# Side-chain changes in a minibinder for ribosomal protein bS6

The target was small ribosomal subunit protein bS6 from Clostridia.

Target sequence: MNKYELAMILSPVLDEEGRVEEVAKIQATLERFGAKIEKVDDWGKRKLAYEIKKVNEGFYSFTAFEAPADAPAEIESRMRIMENVLRYLIIRKEA

Starting binder sequence: MSREEIKEYIREFIELLEKGDEEELKKFYKKIKEELSKYDIKELYDPDPNSIYNVMLVILMFLGGMEDKEEREYVKKWLREVLEEEDQ

This is the structural model for those sequences.
């Protein structure tokens, strides 16, 4: 089990219900691959540094989790095809 | 991370994007991920989207994600503007 942090930016076109559902789907994806979620920080809508997929805002969220070493690749493969995820980043943290 | 260290990363990254060498970009991504593993990712965020302190997160999310040719030009333009403001 390694420590990780997931940063993600979600589409600003989501309404509150849609954003909650998208976050829940992503958390279920993490757990499906053995992640134990430790903390979630939702920062709300923020301006982007540059335009991504025709938008200039997005919902920022940060998730600290522990998972097996092979989990990040599986999680990334799922998040890559999620329409409402503008960006994601998983970083392994030093123990 | 100091402003001067960030400026050096910006210059290196722009040069790599202009070369278009995907293997060097992968090595750069790996180097930056290792450098930033010492920080919480949210410490790399500034509410001002044009702040130099957002640069490392922007680079990581660009390199780790779903970019296309048009986005390479957008991020290069933004990074040059950040450098230009720092040199005033």

All structures and effects on binding described here came from computational prediction, not from laboratory measurement.

## 1. Leu60

The first candidate carried valine in place of Leu60, which lay in the binder's third helix against target Leu89. The calculation had no real preference between it and the starting design, which remained the current lead. Valine still reached Leu89, suggesting that a shorter aliphatic side chain sufficed.

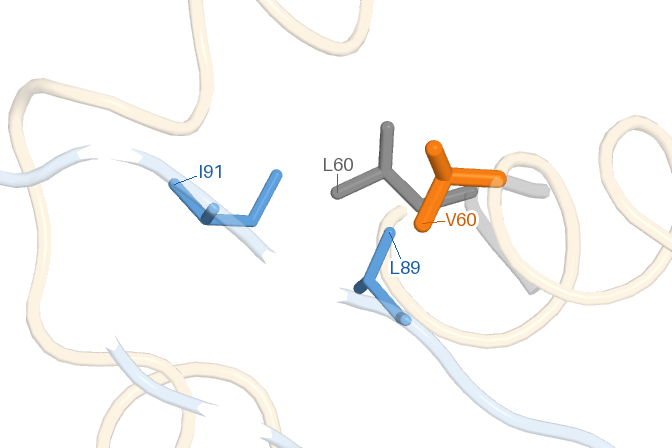
Valine in place of Leu60 near target Leu89 and Ile91, with the old side chain gray, the new orange and target residues blue. The close-ups each come from a single predicted structure, whose polar contacts are dashed; a bond that most other predictions lack is treated as absent in the text.

## 2. Ser37

Glycine was tested in place of Ser37, a second-helix residue whose backbone hydrogen-bonded to target Lys93. The change was neither favored nor disfavored and was not kept. Glycine bonded instead to the backbone of target Glu94, an interaction requiring no side chain.

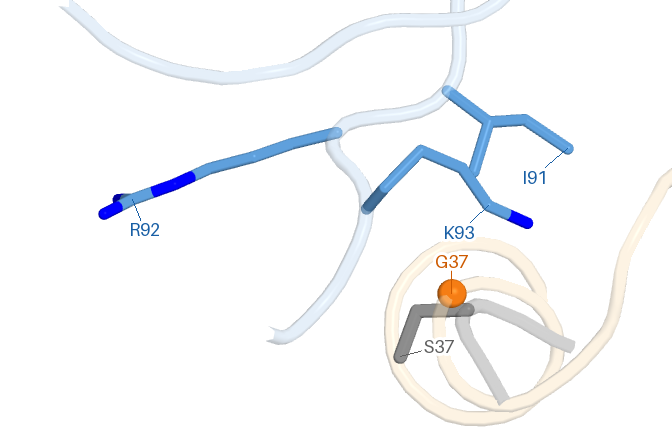
Glycine in place of Ser37, with target Ile91, Arg92 and Lys93.

## 3. Gly65

Next came threonine in place of Gly65, a loop residue without a persistent target contact. The calculation favored this candidate, and it became the current lead. Threonine rested against target Arg87, while binder Glu71 gained contacts with target Ile52 and Lys53. The added side chain probably filled unused space beside the target's strand.

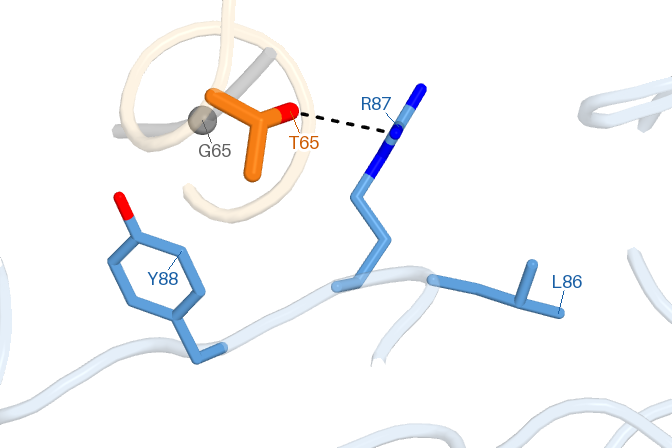
Threonine in place of Gly65, with target Leu86, Arg87 and Tyr88.

## 4. Lys38 and Tyr45

Aspartate was introduced in place of both Lys38, which grazed target Glu94 from the second helix, and Tyr45, a loop residue lying against target Trp43 and Tyr60. The pair was strongly disfavored, and no reliable binding arrangement emerged. A carboxylate would suit that aromatic surface poorly, and another might repel Glu94, but their effects could not be separated.

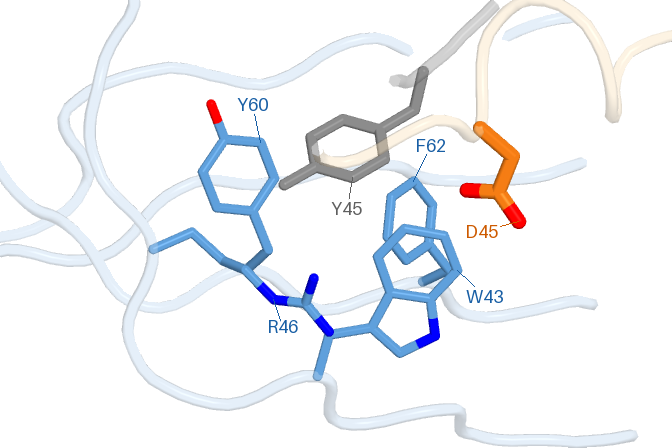
Aspartate in place of Tyr45, overlaid on the earlier design's pose, with target Trp43, Arg46, Tyr60 and Phe62.

## 5. Lys38 and Glu71

This candidate combined tyrosine in place of Lys38, at the fringe of target Glu94, with methionine in place of Glu71. From the fourth helix, Glu71 had touched target Ile52, hydrogen-bonded to the Lys53 backbone and formed a salt bridge with Arg87. The calculation heavily disfavored the combination and could not place it with confidence. Losing glutamate's polar interactions was a plausible cause, although tyrosine may have contributed.

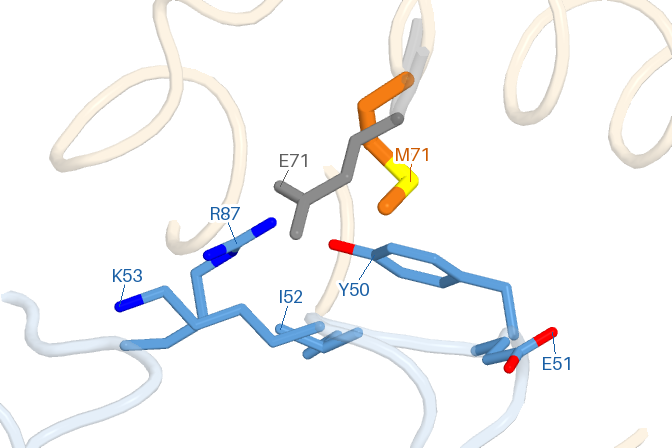
Methionine in place of Glu71, with target Tyr50, Glu51, Ile52, Lys53 and Arg87.

## 6. Lys42

Tryptophan was tried in place of Lys42, a loop residue that contacted target Trp43 and Phe62 and paired with Asp41, despite the like charge of target Lys39 nearby. It was disfavored by a wide margin. Tryptophan touched all these residues and hydrogen-bonded to Asp41, but the salt bridge disappeared, as did some contacts elsewhere. Extra surface apparently could not replace the charge pair.

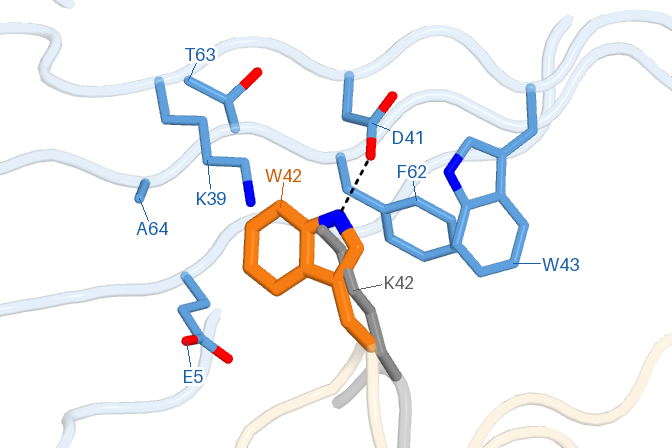
Tryptophan in place of Lys42, with target residues including Lys39, Asp41, Trp43 and Phe62.

## 7. Pro49

The next change put tryptophan in place of Pro49, which met target Lys47 from a binder loop. The calculation strongly disfavored it. Tryptophan found no lasting partner, and binder Ile41 lost touch with target Leu89. Proline's ring may have held the loop in shape as well as supplying a contact.

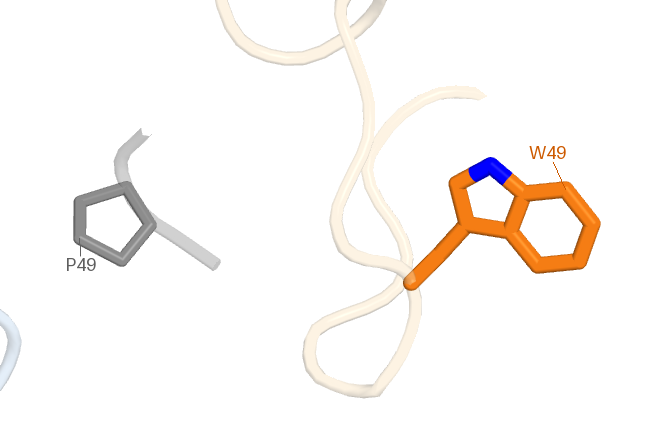
Tryptophan in place of Pro49, with the old binder overlaid on the new pose and no target residue close enough to draw.

## 8. Lys33

Aspartate was examined in place of Lys33, a second-helix residue that formed a salt bridge with target Glu76 and a hydrogen bond to the Ile90 backbone. This candidate was sharply disfavored, yielding no trustworthy model of the complex. A short acidic side chain would probably miss Ile90 and be repelled by Glu76.

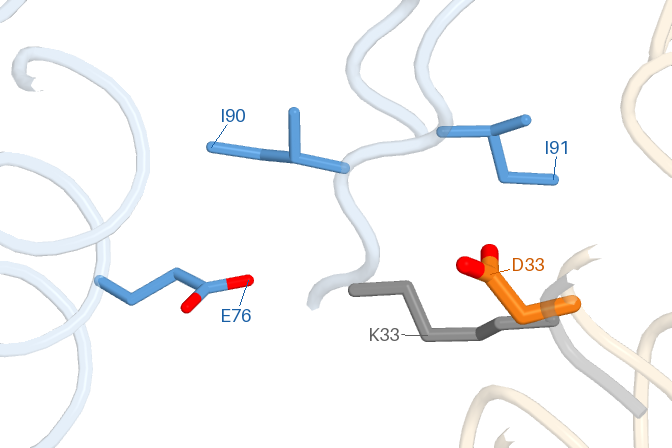
Aspartate in place of Lys33, with target Glu76, Ile90 and Ile91.

## 9. Gly64

In the third helix, alanine was put in place of Gly64, whose backbone hydrogen-bonded to target Tyr88. Favored by the calculation, this candidate took over as the current lead. Alanine preserved the bond and brought a methyl group against target Leu89. That nonpolar contact, perhaps with alanine's greater helix propensity, likely explained the gain.

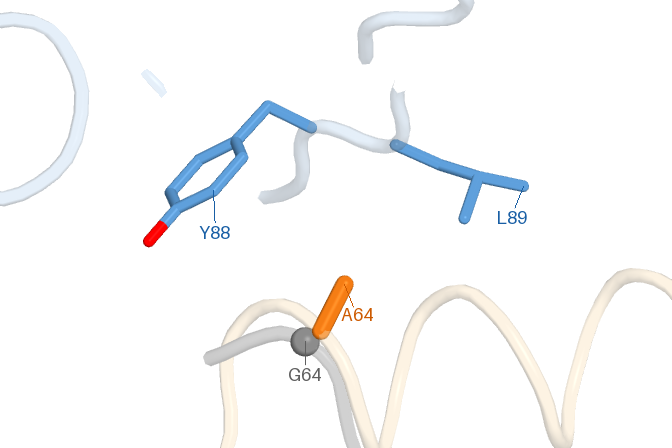
Alanine in place of Gly64, with target Tyr88 and Leu89.

## 10. Lys42

Alanine was tested in place of Lys42, the loop residue paired with target Asp41 and lying against Trp43 and Phe62. The result was strongly disfavored. Alanine retained Phe62 and made a backbone hydrogen bond to target Glu5, but binder Ala64 lost its contacts. Both large and small neutral replacements had now fared badly, pointing to the salt bridge as the important feature.

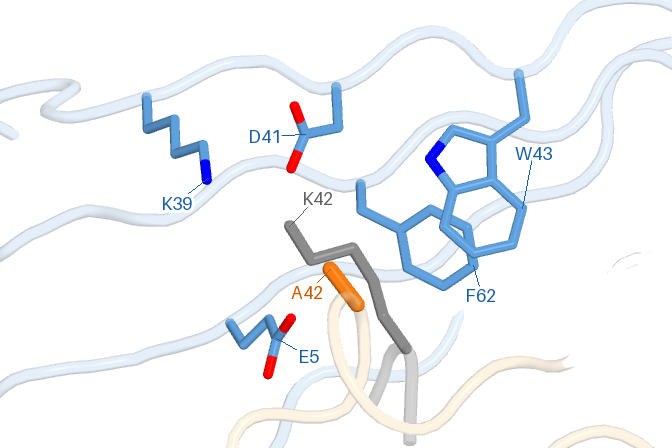
Alanine in place of Lys42, with target Glu5, Lys39, Asp41, Trp43 and Phe62.

## 11. Ser37

This candidate had glutamate in place of Ser37, then hydrogen-bonded to target Lys93 and Glu94. The calculation was essentially indifferent, so serine stayed. Glutamate lay against target Arg92 but approached the like-charged Glu94, and these effects may have canceled.

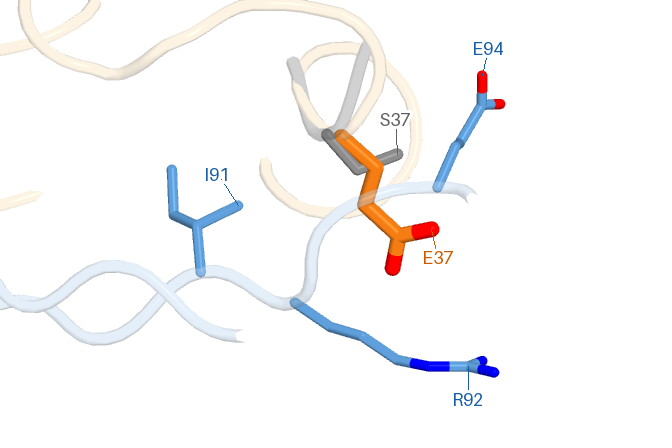
Glutamate in place of Ser37, with target Ile91, Arg92 and Glu94.

## 12. Leu36 and Ile41

Methionine in place of Leu36, a second-helix residue with no stable target contact, accompanied leucine in place of Ile41. From its loop, Ile41 had touched target Glu5, Ala7, Phe62, Leu89 and Ile91. The calculation favored the pair, making this the current lead. Methionine only brushed Ile91, while leucine kept all those partners except Ala7, along with a backbone hydrogen bond to Glu5. Binder Lys33 also reached Ile91. The fit against the sheet may have improved, but neither change could be credited alone.

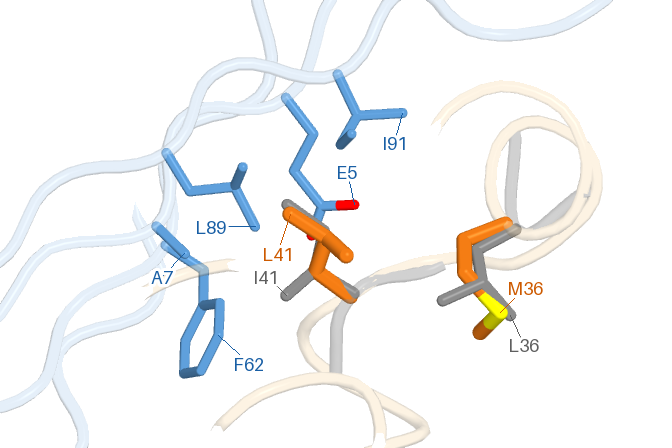
Leucine in place of Ile41 and methionine in place of Leu36, with target Glu5, Ala7, Phe62, Leu89 and Ile91.

## 13. Leu41 and Glu70

Arginine was introduced in place of Leu41, which covered target Phe62, Leu89 and Ile91, together with phenylalanine in place of Glu70, a fourth-helix residue lacking a regular target partner. The combination was heavily disfavored. Arginine formed salt bridges with target Glu5 and Asp41 but abandoned Leu89 and Ile91, and phenylalanine gained no partner. Lost hydrophobic packing was the likelier cause, though it was not isolated.

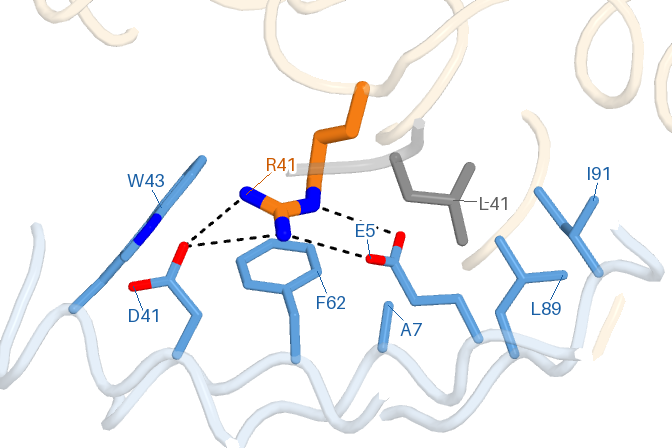
Arginine in place of Leu41, with target residues including Glu5, Asp41, Phe62, Leu89 and Ile91.

## 14. Lys33 and Glu67

Glutamine in place of Lys33, now against target Ile91, was paired with alanine in place of Glu67, a loop residue salt-bridged to target Arg87. The calculation rated the candidate about level with the current lead, which was retained. Glutamine kept the Ile91 contact, whereas alanine scarcely reached Arg87. Neither charge seemed essential in this setting.

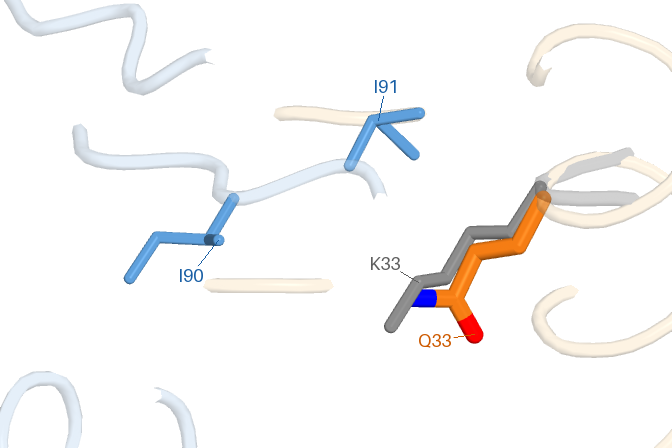
Glutamine in place of Lys33, with target Ile90 and Ile91.

## 15. Tyr39

Glutamine was tried in place of Tyr39, a loop residue whose backbone hydrogen-bonded to target Lys93. The calculation disfavored this change. The bond gave way to a marginal contact, so the aromatic ring may have helped position the backbone.

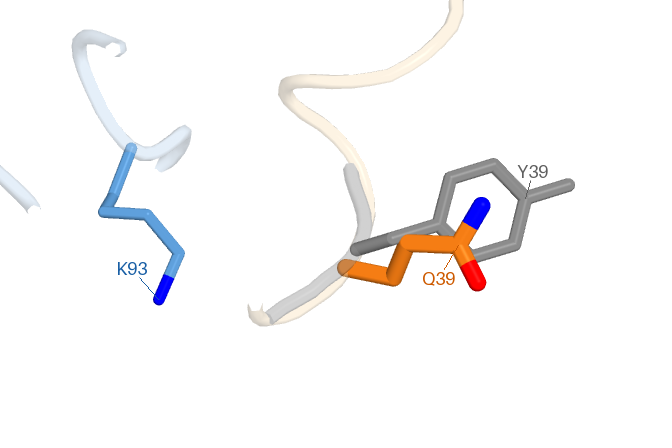
Glutamine in place of Tyr39, with target Lys93.

## 16. Tyr45

Another loop change placed leucine in place of Tyr45, then in contact with target Arg46, Tyr60 and Phe62. It was neither favored nor disfavored, and tyrosine was kept. Leucine maintained those contacts and reached target Trp43, suggesting that nonpolar bulk mattered more than aromaticity.

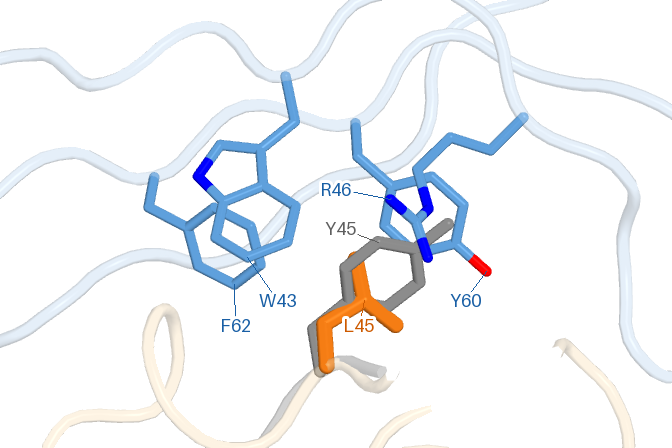
Leucine in place of Tyr45, with target Trp43, Arg46, Tyr60 and Phe62.

## 17. Leu60 and Glu71

Aspartate in place of Leu60, the helical neighbor of target Leu89, was combined with asparagine in place of Glu71, the partner of target Ile52, Lys53 and Arg87. The calculation strongly disfavored this candidate and settled on no dependable pose. Either change could have been responsible, since one put a charge at a hydrophobic contact and the other removed a salt-bridging group.

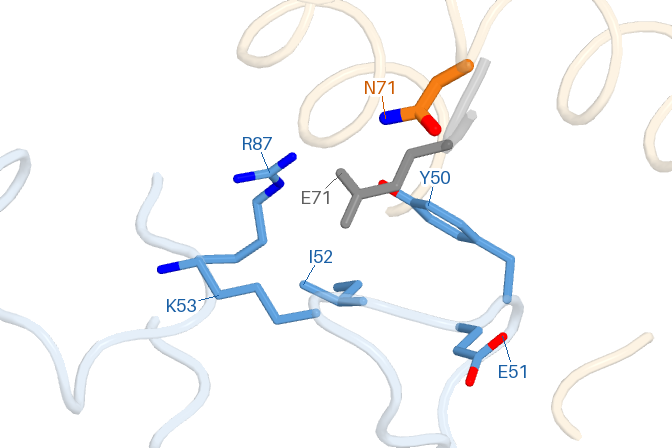
Asparagine in place of Glu71, with target Tyr50, Glu51, Ile52, Lys53 and Arg87.

## 18. Leu41

Tyrosine was examined in place of Leu41, the loop residue seated against target Glu5, Phe62, Leu89 and Ile91. It was disfavored by a large margin. Tyrosine hydrogen-bonded to Glu5 and touched Ala7 and Phe62 but, like arginine, lost Leu89 and Ile91. This patch appeared to need a compact aliphatic side chain.

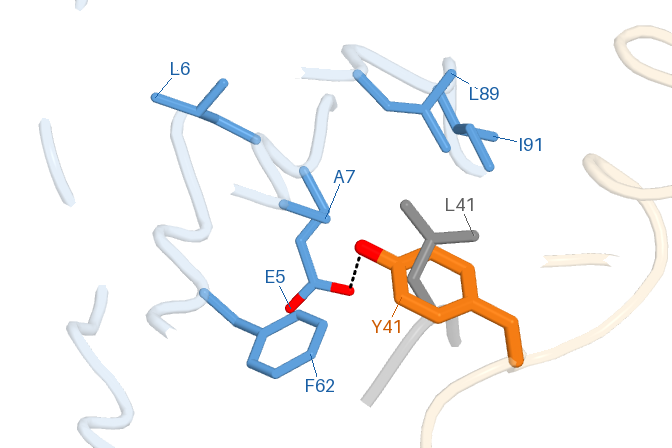
Tyrosine in place of Leu41, with target Glu5, Leu6, Ala7, Phe62, Leu89 and Ile91.

## 19. Met66

Proline was put in place of Met66, a loop residue that had no consistent target contact in the current lead. The calculation favored the change, and it was adopted. Proline lay against target Arg80 and Tyr88, and binder Thr65 gained a hydrogen bond to the Tyr88 backbone. The ring probably stiffened the loop in a complementary shape.

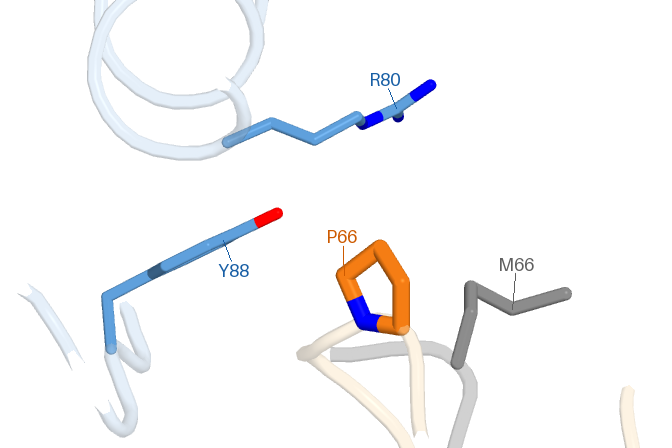
Proline in place of Met66, with target Arg80 and Tyr88.

## The final design and the target's preferences

The best design overall carried Met36, Leu41, Ala64, Thr65 and Pro66. It was strongly favored over the starting design, and its interface was predicted with confidence.

Final binder sequence: MSREEIKEYIREFIELLEKGDEEELKKFYKKIKEEMSKYDLKELYDPDPNSIYNVMLVILMFLATPEDKEEREYVKKWLREVLEEEDQ

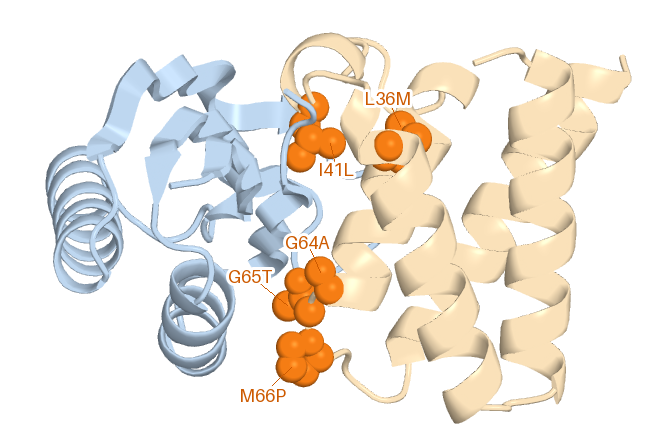
The final complex, with the target pale blue, the binder pale orange and side chains differing from the start as orange spheres.

The predictions favored aliphatic coverage of the target's sheet: leucine or isoleucine at binder position 41 against target Phe62, Leu89 and Ile91, and leucine or valine at 60. They also favored compact residues at binder positions 64 to 66, with alanine, threonine and proline fitting along target Arg87 to Leu89. Binder Met61 on the sheet and Val58, Tyr74, Val75 and Trp78 around target Ala49 and Tyr50 added nonpolar contacts, but were never varied.

Around this core, the predictions favored binder Lys42 opposite target Asp41, tyrosine or leucine at 45, and retention of Tyr39 and Pro49. Binder Glu71 opposite target Arg87 also appeared worth keeping, although it was never changed alone. Position 37 was tolerant. The changes to avoid for predicted binding were tyrosine and probably arginine at 41, loss of the positive charge at 42, aspartate at 33 and, less certainly, acidic residues at the nonpolar positions 45 and 60.